# Minibinder mutations at the surface of a GGDEF domain

The target is a GGDEF domain-containing protein from Eubacteriales, and the sequence shown may represent one domain of it. The site comprises mainly helical surface and adjoining loops and strands, where hydrophobic side chains lie among charged and polar ones.

Target sequence: MYNREGLIQNIEKALKEDKNKQGVDAFFILDLDHFKEINDFLGHGTGDQVLQNTAKILDQCFRKEDIVGRLGGDEFVLLIRRIDRIEAVHRMAKKLNESLCNTYEKDGQRIQISASIGIALGQAETESFEKLYEKADEALYEVKREQKNGYKIYEGQSRV

Starting 90-residue minibinder: MILDGVKIEEYEEDGEKVKEYTLNNVKFILYEPVDYGDAYLLFMRIIKDGITNSFMLRLDPDFSAEKIVKIVKKVLNGEIDLNLEDILKV

Modelled complex:
């Protein structure tokens, strides 16, 4: 898993390489819901465990050419390369969200962690990390504003 | 594939085919793999004593149905702890 600087550099490199002409790239931002509460009520040791478990799931589930990294705090990003169909992005996002739902307990206190996920699809029209991040972040904001614990794919363009 | 003493049910969940295996107090739920290019993403749920653990792992293109059956058997028999590392070793 990449740190912030390595993550941005690898995503920018990947976006410039047009090796797959039949798939879409999907950029995910994952934000752990209620992570502050884990730290506040269950302690930073438990918070570190939550982050480590999340990182392990992400590192073990995706291909070597997919880019997985942590921007800081409780925020993770993925660039998933060459997905054949948008339906696969929906299935992947749903299953990823469900795999990140876990309950943590210490001293009789229980807190359920979930994830909010914003997704931007990219290829010819989204060529930079900043553009993908902005679109995915807008989708993420809508998830967090409405109900958390879910995902949305960015749909911010008018279409005729 | 046939598993001795295991109850097998097939149904759909949100338009997705699901296989459910039950033995004693353990339920193993296997979802259709997600095809995403030259790999597959497999999602699984394991329910034991009312506790649900969910797992997602990458499958290489040469992944066989026999490996899936082996994972199911080991989980249902309690031979594997309910964690990702043990599942990956099968």
């Amino acid at each position: 898993m990449y740190n912030r600087e390595g993550l941005i550099q690898n995503i920018e490199k990947a976006l410039k390489e047009d090796k797959n002409k039949q798939g879409v790239d999907a950029f995910f931002i994952l934000d752990l819901d209620h992570f502050k509460e884990i730290n506040d009520f269950l302690g930073h040791g438990t918070g570190d465990q939550v982050l480590q478990n999340t990182a392990k799931i992400l590192d073990q589930c995706f291909r070597k050419e997919d880019i997985v990294g942590r921007l800081g705090g409780d925020e993770f990003v993925l660039l998933i390369r060459r997905i054949d169909r948008i339906e696969a992005v929906h299935r992947m996002a749903k299953k990823l969200n469900e795999s990140l739902c876990n309950t943590y307990e210490k001293d009789g206190q229980r807190i359920q962690i979930s994830a909010s996920i914003g997704i931007a699809l990219g290829q010819a029209e989204t060529e930079s990390f900043e553009k993908l991040y902005e679109k995915a972040d807008e989708a993420l904001y809508e998830v967090k504003r409405e109900q958390k614990n879910g995902y949305k794919i960015y749909e911010g363009q008018s279409r005729v | 594939m046939i598993l001795d003493g295991v109850k097998i049910e097939e149904y759909e969940e949100d338009g997705e085919k699901v296989k459910e295996y039950t033995l004693n107090n353990v339920k193993f739920i296997l979802y259709e793999p997600v095809d995403y290019g030259d790999a597959y993403l497999l999602f699984m749920r394991i329910i034991k004593d009312g506790i649900t653990n969910s797992f997602m792992l990458r499958l290489d293109p040469d992944f066989s149905a026999e490996k899936i059956v082996k994972i199911v058997k080991k989980v249902l028999n309690g031979e594997i702890d309910l964690n990702l590392e043990d599942i990956l070793k099968v």

All structures and outcomes here are computed, not measured. Each mutant is made from and compared with the current lead, the best design so far, which is initially the starting sequence. Mutations always refer to the binder.

## The loop around binder position 36

Y36K replaces a loop tyrosine that packs against target Phe62, Arg63, Ile80, Ile83 and Met92 and hydrogen-bonds with Arg63. The mutation is predicted to impair binding and is not kept. The mutant has no reliable pose, but lysine plausibly fills this largely hydrophobic patch poorly and brings positive charge near target Arg63.

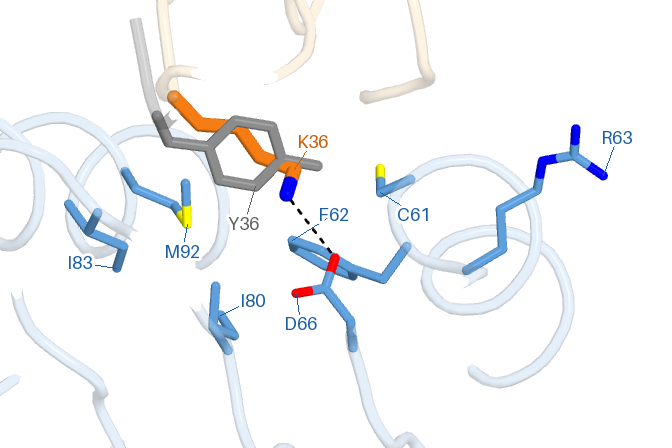
Y36K near target Phe62, Arg63, Ile80 and Met92, with the old side chain gray, the new one orange and target residues blue. Each close-up shows one of several predicted models, with close polar atoms joined by dashes; the discussion ignores those that don't recur across predictions.

Y36Q removes the same ring, while A39R replaces a strand alanine that rests against target Arg63. The pair gives a predicted loss and is dropped. Its placement is uncertain, and either lost aromatic packing or repulsion between arginines could be responsible.

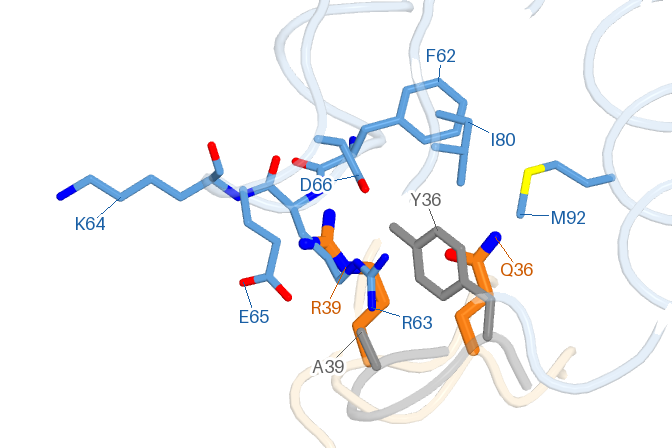
Y36Q and A39R laid onto the earlier design's pose, near target Phe62, Arg63, Glu65 and Asp66.

## The basic helix and the binder's strands

E16N removes a strand glutamate's salt bridges to target Arg91 and Lys95, and L57V shortens a strand leucine that grazes target Cys61. Predicted binding weakens, so neither is retained. No dependable complex emerges. The missing charge pairs are a possible cause, although the valine's effect cannot be separated.

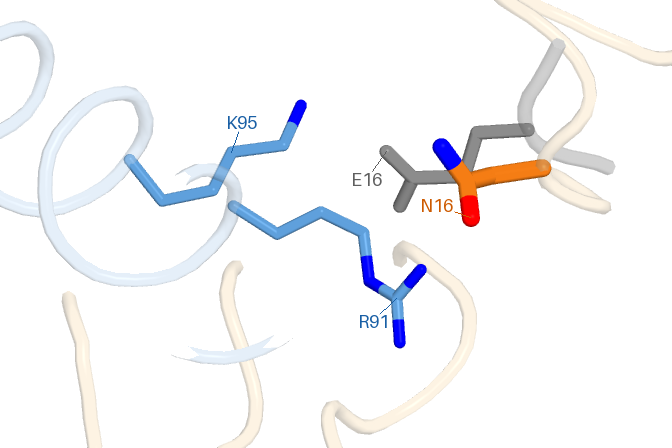
E16N beside target Arg91 and Lys95.

E16Q and L57D alter the same two residues. Predicted binding is essentially unchanged, and the current lead stands. In a different pose, binder Gln16 only brushes target Arg91 and Lys95, while binder Asp57 forms a salt bridge with target Arg63. That bridge may offset the lost ones, suggesting that an acid at position 16 is not required in every pose.

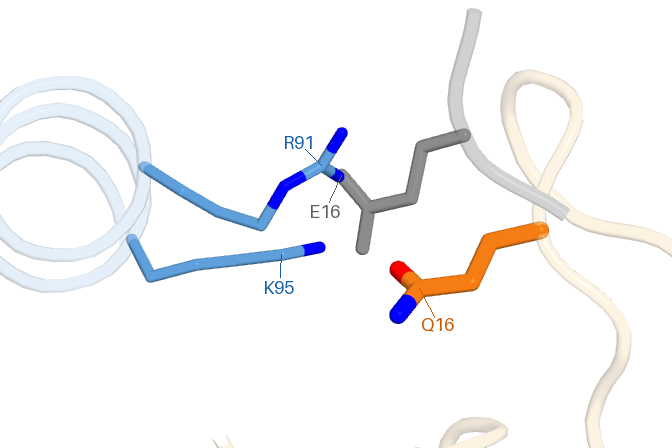
E16Q beside target Arg91 and Lys95.

Y31E replaces a strand tyrosine in slight contact with target Lys95, and R58Y replaces a strand arginine lying against target Cys61, Phe62 and Arg63. The result is a predicted loss, and both are discarded. The mutant cannot be placed with confidence, though a rigid ring may follow this surface less well than a flexible arginine.

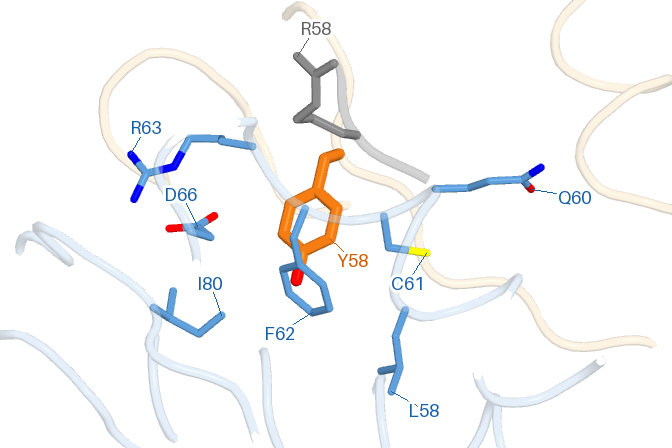
R58Y laid onto the earlier design's pose, near target Gln60, Cys61, Phe62 and Arg63.

D35H, F43R and M56L come together. Binder Asp35 sits in a loop near the like charge of target Asp84. On the strands, Phe43 packs against target Lys95, Glu98 and Ser99, and Met56 against target Cys61, Lys95 and Leu96. The combination is predicted to impair binding and is set aside. With no trustworthy pose, one can only infer that disturbed packing may outweigh any relief of repulsion.

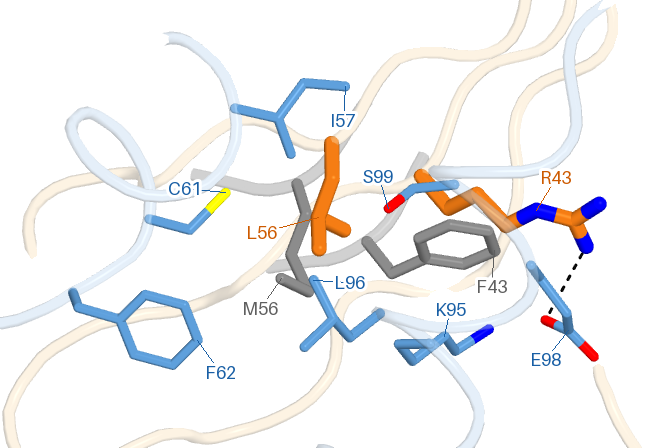
M56L and F43R near target Cys61, Lys95, Leu96, Glu98 and Ser99.

## Around target Gln60

R45K changes a strand arginine paired with target Glu98, F55S a strand phenylalanine without steady target contact, and L84K a loop leucine packed against target Gln60. This mutant shows a predicted gain and becomes the current lead.

The pose shifts. Binder Ser55 hydrogen-bonds to target Gln60, Lys84 grazes target Gln49 and Lys56, and Lys45 has no persistent partner. Elsewhere, binder Ile51 packs against target Arg110, Asn53 bonds to the backbone of target Thr103, and Ser54 rests on target Ser99. Binder Tyr36 loses its backbone-mediated bonds with target Arg63, and Ala39 loses its packing there. The small serine may let its strand settle against the target, but no single mutation can be credited.

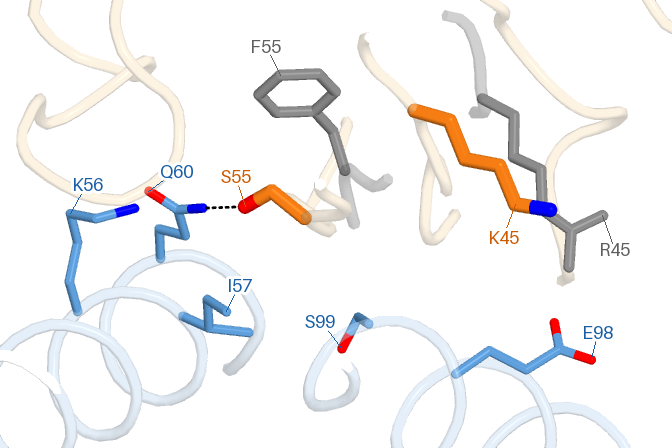
F55S and R45K near target Lys56, Ile57, Gln60, Glu98 and Ser99.

K84F replaces the new lysine, which has only those light contacts with target Gln49 and Lys56. A predicted loss follows, and lysine stays. The ring scarcely reaches target Gln60, and the backbone of binder Leu82 loses a hydrogen bond to target Lys56. The aromatic group may disturb the loop while burying little surface.

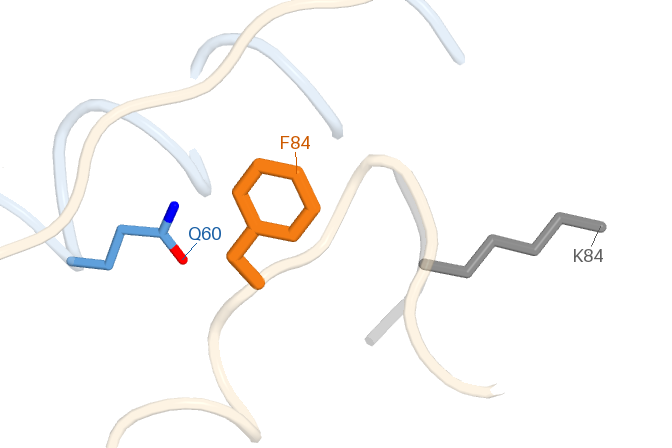
K84F beside target Gln60, with the old binder laid onto the new pose.

## The binder's central strand and terminal loop

F43Y adds a hydroxyl to the ring packed against target Lys95, Glu98 and Ser99. It is predicted to impair binding and is not adopted. Tyrosine touches the same residues, so the contacts do not explain the loss, although room for the hydroxyl may be limited.

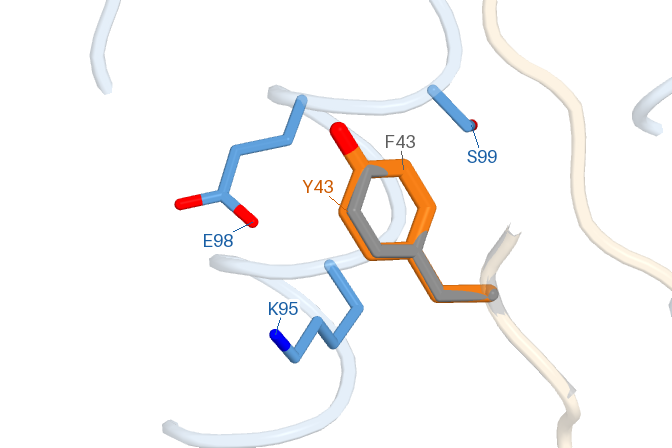
F43Y against target Lys95, Glu98 and Ser99.

I87T changes a terminal-loop isoleucine that lightly touches target Gln60. The outcome is a predicted loss, leaving isoleucine in place. Threonine makes no steady contact. Binder Ser55 and Leu57 also lose their contacts with Gln60, and binder Asn53 its bond to target Thr103. Isoleucine may therefore help hold the neighboring strand in position.

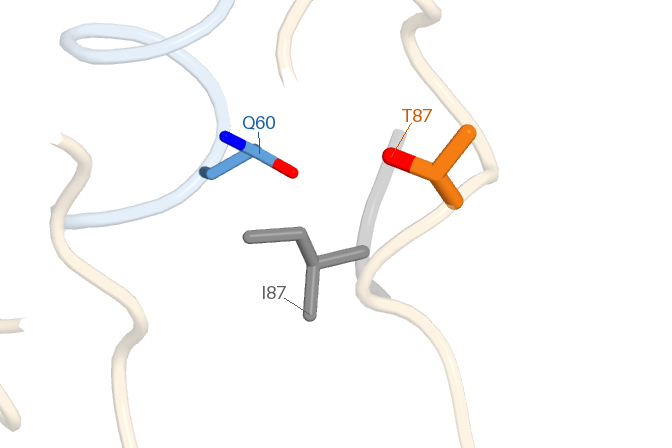
I87T near target Gln60.

L41F enlarges a strand leucine seated on target Cys61 and Met92. Predicted binding declines, and leucine is kept. The ring retains Cys61 but loses Met92, while binder Asn83 gains packing against target Tyr104. Phenylalanine probably fits this hydrophobic spot less closely.

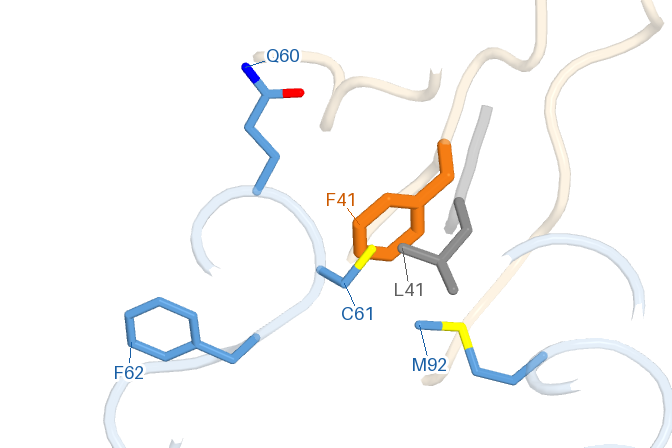
L41F near target Gln60, Cys61, Phe62 and Met92.

F43L returns to the phenylalanine lying on target Lys95, Glu98 and Ser99. This mutation brings a large predicted gain and defines the current lead. Leucine keeps all those partners, and nearby binder Lys45 now forms a salt bridge with target Glu98. Together with the tyrosine result, this suggests that a smaller aliphatic side chain sits better on the helix and allows the charges to meet.

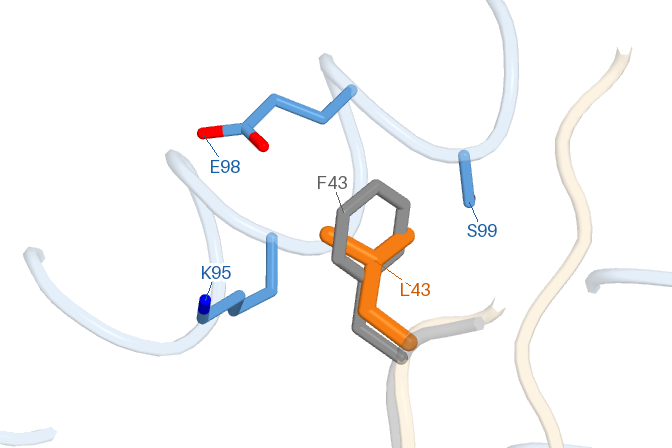
F43L against target Lys95, Glu98 and Ser99.

## The Arg63 loop and Arg91

Y36F and R58E are combined. In the current lead, binder Tyr36 packs against target Phe62, Arg63, Ile80 and Met92 and hydrogen-bonds to Arg63 and Asp66. Binder Arg58 lies on target Cys61 and Arg63, pairs backbone to backbone with Gln60, and bonds to the Phe62 backbone. The predicted loss is large, and both mutations are rejected.

In a shifted pose, binder Phe36 lies on target Cys61, Met92 and Lys95, and Glu58 has no steady contact. Binder Lys45 trades its salt bridge with target Glu98 for a bond to that residue's backbone, Glu16 approaches the like-charged Glu98, and Ile51 leaves target Thr103 and Arg110. The lost hydrogen bonds probably help fix the binder's alignment, though the two mutations cannot be separated.

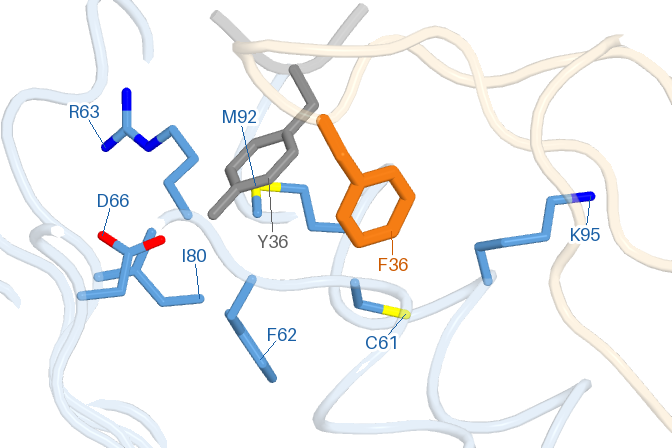
Y36F among target Cys61, Phe62, Arg63, Asp66, Ile80, Met92 and Lys95.

P33D replaces a strand proline with no steady target contact, and L57I replaces the leucine grazing target Gln60 and Cys61. The pair is predicted to improve binding and is carried into the current lead. Binder Asp33 forms a salt bridge with target Arg91, and Ile57 packs against target Gln60. Binder Glu16 and the Asp14 backbone also engage Arg91, while Val34 loses packing on target Arg91 and Lys95, and Tyr36 on target Phe62. Better charge pairing and firmer strand packing may both contribute.

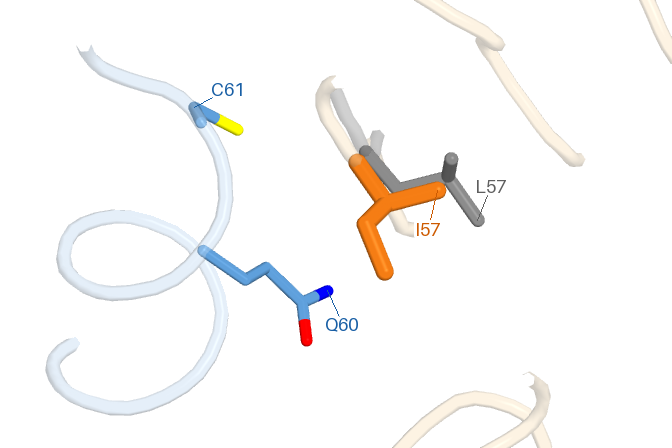
L57I beside target Gln60 and Cys61.

E16M and D33R replace two binder acids that form salt bridges with target Arg91, with Glu16 also bridging to target Lys95. A large predicted loss results, and the acids are retained. Binder Met16 keeps only packing against Arg91, and Arg33 finds no steady partner. Binder Asp35 leaves target Arg85, and Tyr36 exchanges its bonds to target Arg63 and Asp66 for one to the Cys61 backbone. Removing both acids while adding positive charge likely mismatches this basic surface.

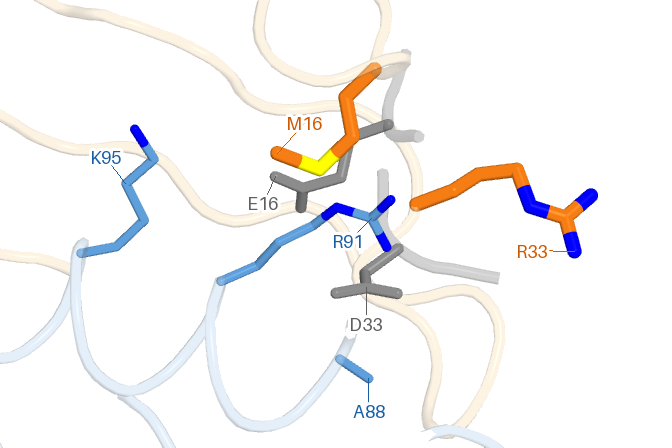
E16M and D33R near target Ala88, Arg91 and Lys95.

## What the target favors

The best design carries P33D, F43L, R45K, F55S, L57I and L84K. It shows a large predicted gain over the start, with a confidently modelled interface.

Final sequence: MILDGVKIEEYEEDGEKVKEYTLNNVKFILYEDVDYGDAYLLLMKIIKDGITNSSMIRLDPDFSAEKIVKIVKKVLNGEIDLNKEDILKV

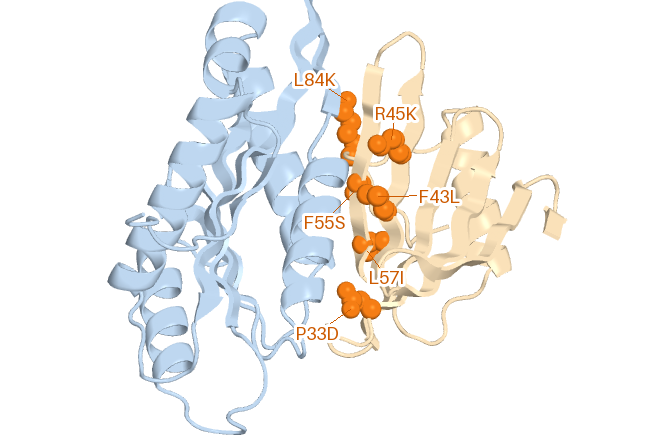
The final complex, with the target pale blue, the binder pale orange and side chains that differ from the start as orange spheres.

The predictions favor acids at binder positions 16, 33 and 35, facing target Arg85, Arg91 and Lys95, with Lys45 opposite target Glu98. Leucine suits position 41 against target Met92 and position 43 against target Glu98 and Ser99. Binder Tyr36 combines packing on target Ile80 and Met92 with hydrogen bonds to Arg63 and Asp66. Around target Gln60 and Cys61, the favored strand presents a small polar Ser55, hydrophobic Met56 and Ile57, and a long, hydrogen-bonding Arg58, possibly supported by Ile87. Several of these preferences rest on combined mutations.

The predictions disfavor aromatic rings at binder positions 41, 43 and 84, threonine at 87, replacement of Tyr36 or Arg58, and exchanging the acids facing target Arg91 for hydrophobic and basic side chains.